# An antibody Fv against a DUF2007 domain-containing protein

The target, a DUF2007 domain-containing protein from Actinomycetota: MTTAEWQVLTALPHTIAVLLCGALRAEGLRAELERDALGVVYGLNSGGHATRVLVHPDDARPAFELLAELETPV

The starting antibody Fv: VH: QVQLVQSGGGLVQPGGSLRVSCAASGFTFSDHAMDWVRQAPGKGFEWVGRSVDVGDEVTTEYAASVRGRFTISRHTSEDLLYLELNTVKTEDTAVYFCARLLRRERPGDSLRRGFDIWGQGTMVTVSS VL: DIQMTQSPSSVSASVGDRVIITCRASQGIRTYLAWYQQKPGRAPRLLIYDASTLHSGVPSRFSGRGSGTEFTLTINSLQPEDFATYYCQQGRLFLITFGGGTKVEIK

Co-folded model of the target and the binder:
């Protein structure tokens, strides 16, 4: 399965997307980054959500659970 | 055979520096988070930090007790993990372990938050 | 930080005994708890992760229970090779903390 078939979990500024992708991978979830095609082509990061975090469809439920956990106050 | 083999360590004076190394074999290194955990003589464990490959970048996290003094570096193409201890204190005296974080293997598996493979440990002694 | 309190600190037991070790978390950690066995001079060995899931190659006499803040490790029929120190570890969020350990000694 290629990442073209993977599910978009969220979109975030690149630096933060890297941290989230690292957290997902630390849990053993299959996660990849996909930068905005315009930003990649022109070397621009034009928005606050320039990088998408992709997850394998079979990992989507635990990935959304992790994301919700990170957003919830302890 | 899956294993982590450590090297380095030894005696260092307070304020000094040294490096501990961890060589991985028998698994796809880039697929796993790798952590450092330490155990002071006769004591329990303290987590030191984590490293994860994300594309061409490495993310790291550190315990508050070592942040700003210790650096984890990861050379994924060589299956190597390093811990650089800088500005060391006597309370940094411990056996340092590298450890592999468990990951999910199959769809439907629960999240895993444990260390399934540990290096043999490397003693670091900080003494005047 | 999430504090892990482990009890008892030690237990004397005989081969064949049932041994129960408890960990309490200062905050809810759902099921993100692991148990380890450590013998002197050795690296720890993972026994249980996700509170109750037995790691590959670990004998079925070991079992784990719990969620939230209270967790137990049970050894149902203690064997000679089970005399060791046992640690719990929580991993909620990015923080890893360990219990203080429980030494299981021969009576």

The site is largely helical. Val18, Leu19, Ala23, Ala26 and Leu70 offer nonpolar surface, Glu27 and Glu69 carry negative charge, and a loop runs from Gly28 to Arg30. Target residues have no prefix, while H: and L: mark the antibody's heavy and light chains, each numbered sequentially.

None of these binders has been made or tested, and every structure and outcome is a prediction. Each step is compared with the parent sequence, the best design up to that point.

## CDR-H3 and its surroundings

Do H:Pro107→Glu and H:Arg113→Pro together do anything to binding? Yes, they are predicted to weaken it, and the parent sequence stays. H:Arg113 forms salt bridges with Glu27 and Glu69, while H:Pro107 only grazes Asp58. Proline cannot replace those bridges, and the new glutamate may sit near another acid. Either could hurt, but the variant has no reliable pose to show what happens.

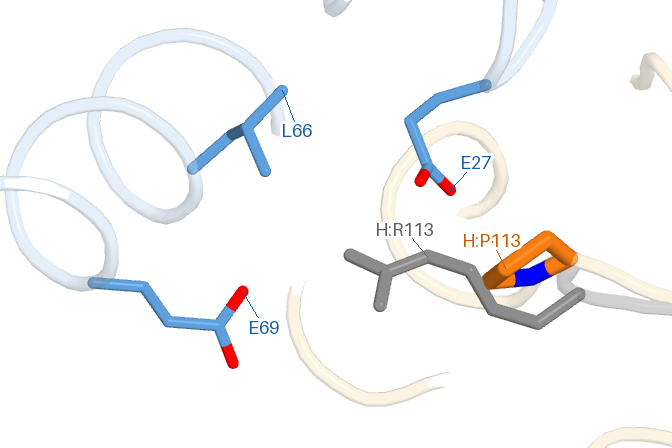
H:Arg113→Pro, laid onto the parent's pose near Glu27, Leu66 and Glu69, with the old side chain gray, the new one orange and target residues blue. Dashes in these pictures mark polar contacts in a single prediction; the text goes by what most predictions agree on, which may be fewer bonds.

Should the H:Arg103→Phe variant bind worse than the parent sequence? Yes, it is expected to, and the edit is dropped. The arginine lies against Gly28, where the target's helix gives way to a loop. A rigid, uncharged ring may suit that spot less than a flexible, positive side chain, though the variant's placement is too uncertain to confirm this.

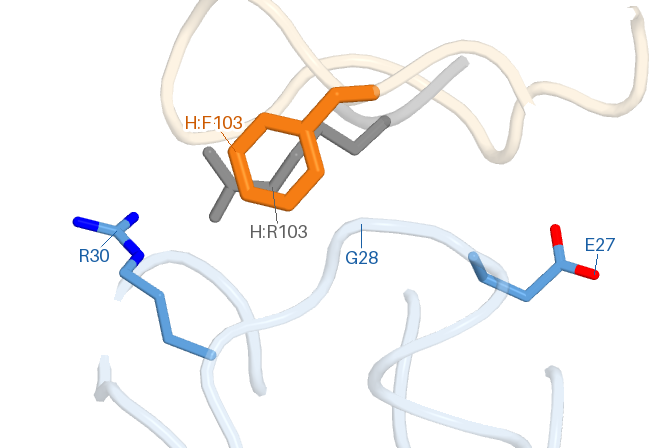
H:Arg103→Phe with Glu27, Gly28 and Arg30.

Do H:Arg104→Lys and L:Phe94→Asp make a better or a worse binder? A worse one in the prediction, so neither is kept. H:Arg104 rests on Leu29 and pairs with Asp59, and L:Phe94 covers Ala23 and Leu70. Lysine preserves the charge, whereas aspartate would put an acid against nonpolar surface. That makes the light-chain edit the likelier cause, but the two are not separated and no dependable pose emerges.

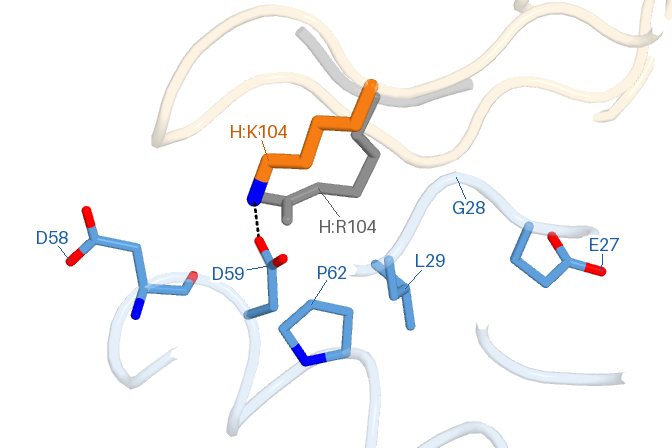
H:Arg104→Lys with Glu27, Gly28, Leu29, Asp58 and Asp59.

Would H:Ser110→Pro be a gain or a loss for binding? A predicted gain, and the variant becomes the parent sequence. Neither residue touches the target steadily, so contacts do not explain the result. Proline restricts the backbone and may help hold CDR-H3 in a useful shape.

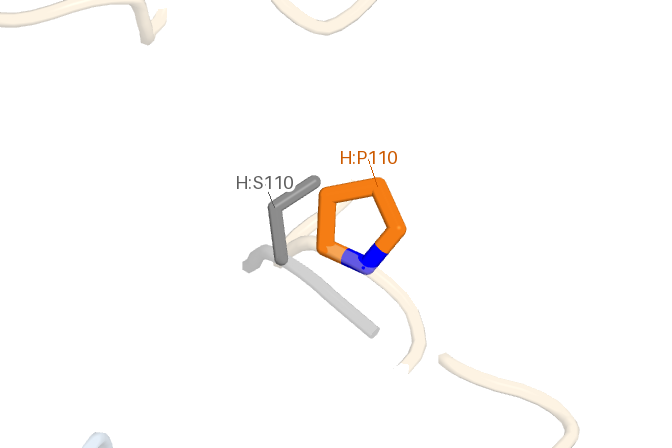
H:Ser110→Pro, with no target residue close enough to be drawn.

## The helix from Val18 to Glu27

Suppose H:Val54→Phe and H:Leu102→Trp were present: would the antibody be a poorer binder? Yes, a far poorer one by prediction, and both edits are discarded. H:Val54, in CDR-H2, fits against Val18 and Cys21, while H:Leu102 just brushes Ala26. Both replacements are much bulkier and could crowd the helix or distort the antibody's loops. With no trustworthy pose, the loss cannot be traced to either.

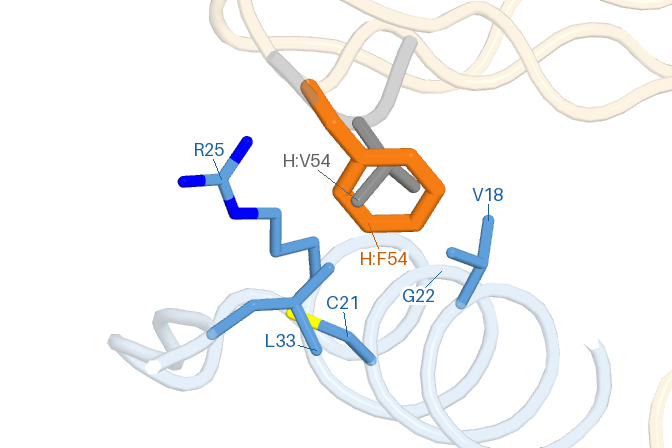
H:Val54→Phe with Val18, Cys21, Gly22, Arg25 and Leu33.

Does H:Leu101→Tyr make the antibody a weaker binder? No, it is modelled as a far stronger one and becomes the parent sequence. Leucine touches only Ala26. Tyrosine keeps that contact, extends over Glu27 and hydrogen-bonds to it, which suits a spot where a small nonpolar residue adjoins an acid.

Other contacts appear too. H:Arg104 hydrogen-bonds to the Gly28 backbone, H:Pro107 meets Arg30 and L:Ile2 reaches Val74, suggesting that the whole Fv settles more closely.

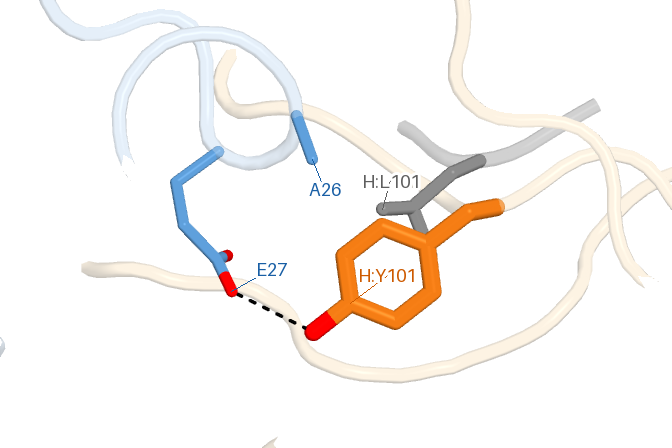
H:Leu101→Tyr with Ala26 and Glu27.

Does H:Tyr101→Asp do anything to binding? Yes, it is predicted to weaken it greatly, so the tyrosine stays. Aspartate lacks the ring that covers Ala26 and Glu27, and it would bring a negative charge toward the glutamate that tyrosine hydrogen-bonds to. Lost packing and repulsion are both plausible, although the variant cannot be placed with confidence.

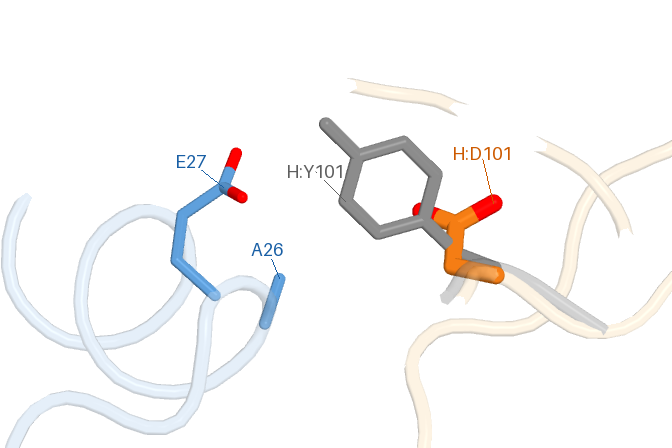
H:Tyr101→Asp, laid onto the parent's pose beside Ala26 and Glu27.

## CDR-L3 and CDR-H1

Should a variant with L:Leu93→Val and L:Leu95→Met bind worse than the parent sequence? No, it is expected to bind better, and both edits are carried forward. Like the leucine before it, L:Val93 sits against Leu66 and Leu70 and hydrogen-bonds to Glu69 through its backbone. L:Met95 likewise keeps the contact with Val74.

Elsewhere, H:Glu57 gains a hydrogen bond to His14. The new shapes may seat the Fv a little differently, but the local contacts do not explain the gain, and neither edit can be credited alone.

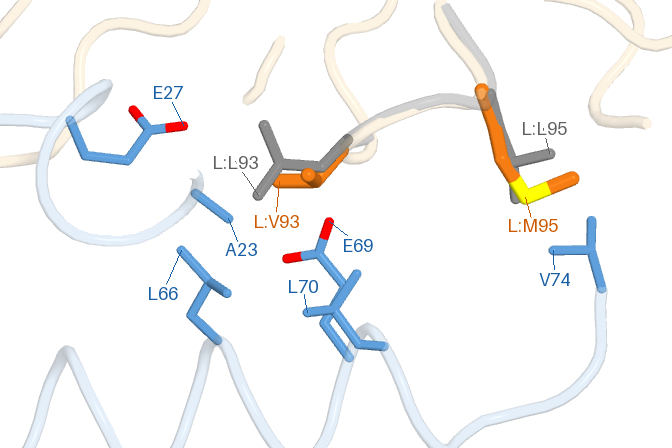
L:Leu93→Val and L:Leu95→Met with Leu66, Glu69, Leu70 and Val74.

Does H:His32→Tyr turn the antibody into a better or a worse binder? Neither: predicted binding stays comparable, and the parent sequence is retained. This CDR-H1 position makes no lasting contact with either ring, so the tyrosine apparently has nothing on the target to engage.

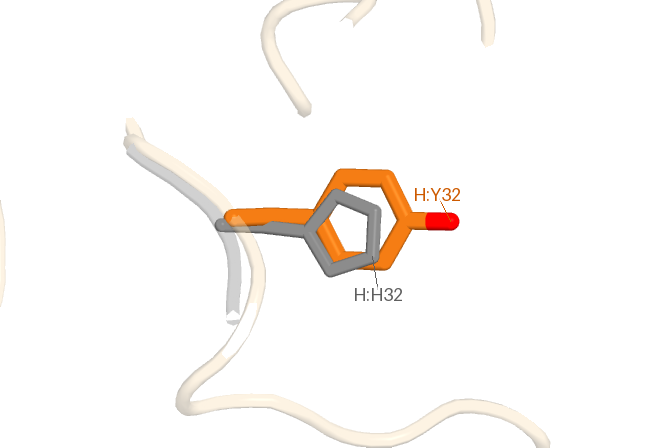
H:His32→Tyr, with no target residue within drawing range.

## Polar positions in and around the interface

Would H:Asp109→Glu be a gain or a loss? Neither in the computed result, and it is not adopted. The edit lengthens a CDR-H3 acid that has no steady partner on the target before or after. H:Arg104 loses its packing on Leu29, at no evident cost.

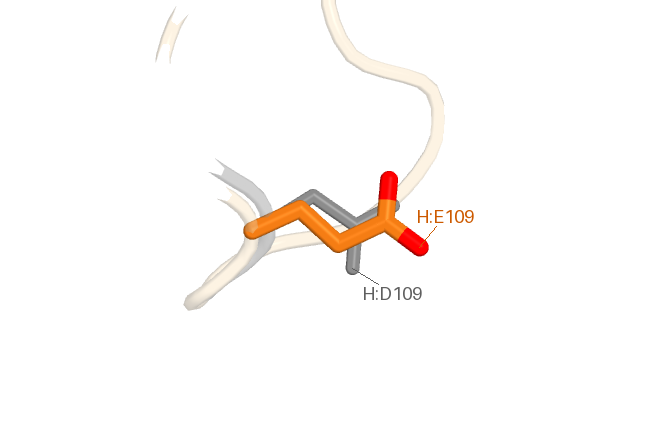
H:Asp109→Glu, with no target residue near enough to show.

Suppose H:Arg104→Thr were present: would binding be poorer? No, it is predicted to be about as good as before, and the parent sequence stands. The arginine lies across Gly28 and Leu29, hydrogen-bonds to the Gly28 backbone and forms a salt bridge with Asp59, but it also sits near the like-charged Arg30.

Threonine gives all of this up. It keeps the backbone-to-backbone hydrogen bond with Glu27 and adds another to that residue's backbone, while L:Val93 gains packing on Glu69. These additions and the relief of repulsion may offset the losses.

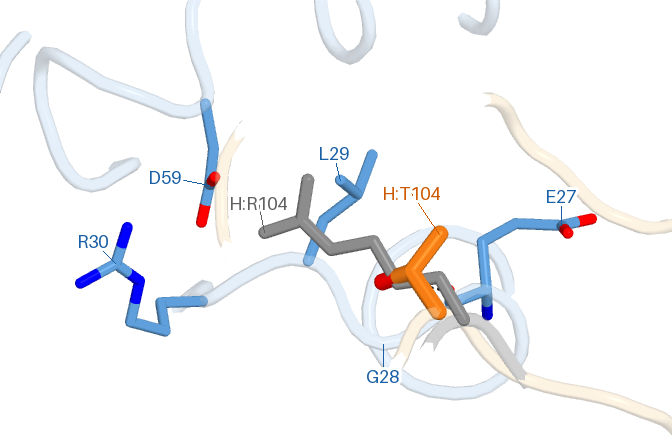
H:Arg104→Thr with Glu27, Gly28, Leu29, Arg30 and Asp59.

Do H:Arg113→Ser and L:Arg92→Ser make the antibody a weaker binder? Yes, weaker as modelled, so both arginines remain. H:Ser113 hardly reaches Glu27 and loses the salt bridges to it and Glu69. L:Arg92 lies along Glu69 and hydrogen-bonds to the backbones of Glu69 and Thr72, whereas L:Ser92 makes no steady contact.

H:Arg112 and L:Arg30 pick up salt bridges to Glu69, and H:Arg112 adds a backbone hydrogen bond to Glu27. However, H:Arg103 slips off Glu27 and H:Arg104 off Gly28. Neighbouring charges seem unable to make up fully for the pair, though each edit's share is unknown.

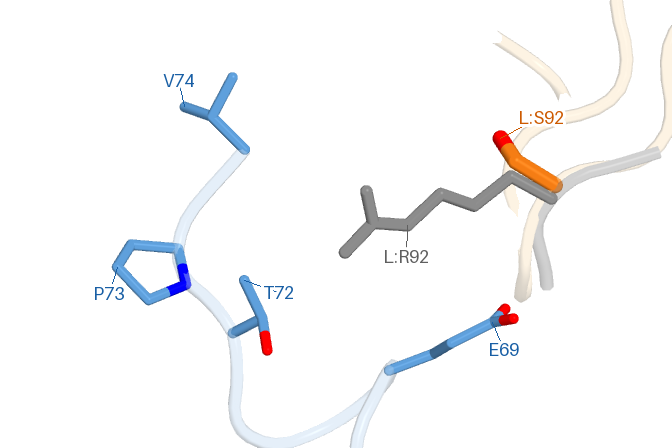
L:Arg92→Ser with Glu69, Thr72, Pro73 and Val74.

Do H:Thr59→Asp and H:Glu105→Gln do anything to binding? Not really: the prediction is neutral, and they are left out. In CDR-H2, H:Thr59 touches Val18 and Leu19, while the aspartate keeps only Val18. A new backbone hydrogen bond from H:Asp53 to Arg25 may compensate. Neither residue at H:105 engages the target steadily.

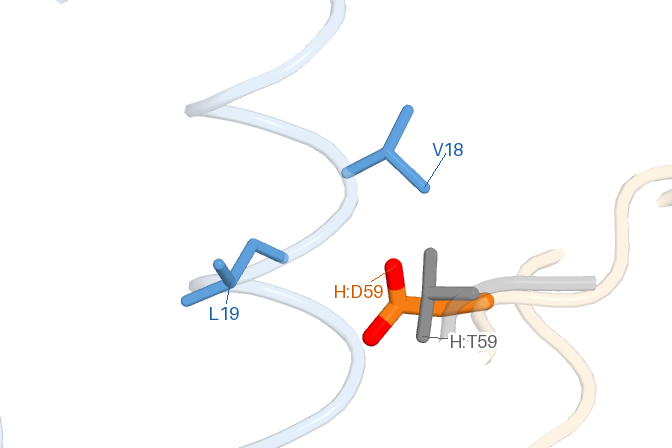
H:Thr59→Asp with Val18 and Leu19.

Should the variant with H:Arg106→Lys and H:Asp109→Glu bind worse than the parent sequence? No, it is expected to bind about the same, and the parent sequence is unchanged. Both edits preserve charge at positions with no stable target contact. As with H:Asp109→Glu alone, H:Arg104 comes away from Leu29, which again suggests that this contact is dispensable.

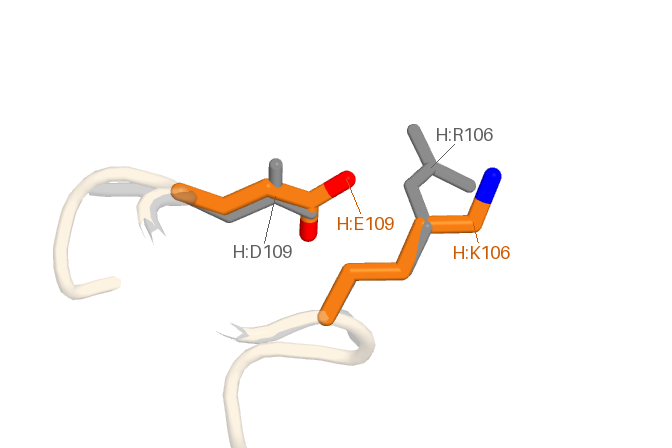
H:Arg106→Lys and H:Asp109→Glu, with no target residue close enough to appear.

Does H:Arg104→Glu give a better or a worse binder? A worse one by prediction, and it is set aside. The backbone bond to Glu27 and the packing on Gly28 survive, but the hydrogen bond to Gly28 and the contact with Leu29 go. The salt bridge with Asp59 becomes a meeting of two negative charges. H:Pro107 also leaves Arg30, and H:Leu111 leaves Leu29.

Since threonine does without the salt bridge at no clear cost, repulsion and the loosened loop are the likelier explanation.

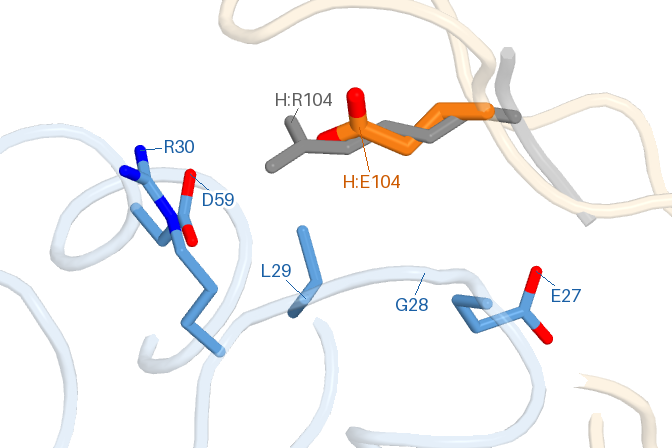
H:Arg104→Glu with Glu27, Gly28, Leu29, Arg30 and Asp59.

Would H:Arg103→Lys be a gain or a loss? Neither, as predicted binding is about level, so the arginine stays. Lysine lies against Glu27 and Gly28 just as arginine does. Together with the earlier loss for phenylalanine, this suggests that a long, flexible, positive side chain matters more here than arginine's particular tip.

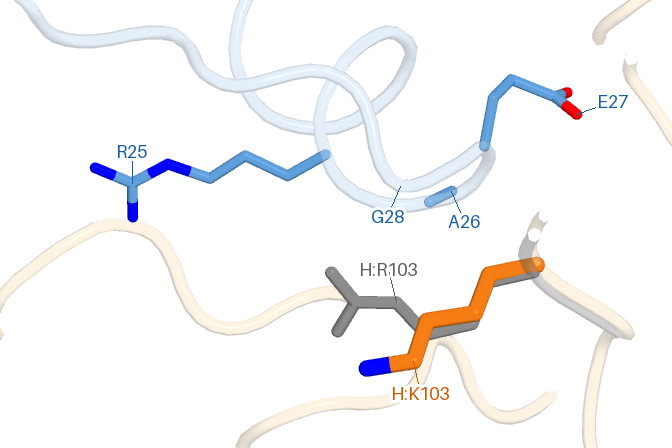
H:Arg103→Lys with Arg25, Ala26, Glu27 and Gly28.

## The whole interface

The best design overall carries H:Leu101→Tyr, H:Ser110→Pro, L:Leu93→Val and L:Leu95→Met. It is predicted to bind far better than the starting Fv, with a confidently modelled interface.

Its sequence: VH: QVQLVQSGGGLVQPGGSLRVSCAASGFTFSDHAMDWVRQAPGKGFEWVGRSVDVGDEVTTEYAASVRGRFTISRHTSEDLLYLELNTVKTEDTAVYFCARYLRRERPGDPLRRGFDIWGQGTMVTVSS VL: DIQMTQSPSSVSASVGDRVIITCRASQGIRTYLAWYQQKPGRAPRLLIYDASTLHSGVPSRFSGRGSGTEFTLTINSLQPEDFATYYCQQGRVFMITFGGGTKVEIK

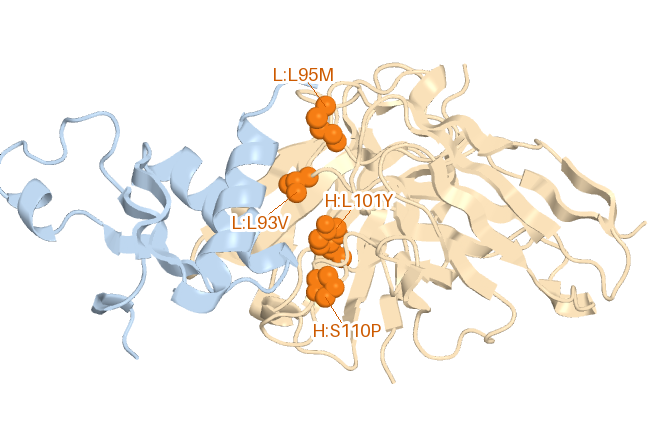
The final complex, with the target pale blue, the binder pale orange and the side chains that differ from the start as orange spheres.

What does this target want from a binder? The predictions most clearly favor tyrosine at H:101, covering Ala26 and hydrogen-bonding to Glu27. They also favor arginine or lysine at H:103, and proline at H:110, perhaps for the shape of the loop. Arginines at H:113 and L:92 serve the region around Glu27 and Glu69, although they are only ever changed alongside another edit. H:104 accepts arginine or threonine, both of which keep the backbone bond to Glu27.

The favored design meets nonpolar surface with nonpolar side chains: H:Val54 on Val18, Cys21 and Leu33, L:Val93 on Leu66 and Leu70, L:Phe94 on Leu19, Ala23 and Leu70, and L:Met95 on Val74. The swaps tried at H:32, H:59, H:105, H:106 and H:109 make little predicted difference.

The predictions argue against aspartate at H:101, glutamate at H:104 and phenylalanine at H:103. On the less specific evidence of paired edits, they also discourage bulky rings at H:54 and H:102, an acid at L:94, and removing the arginines that face Glu27 and Glu69.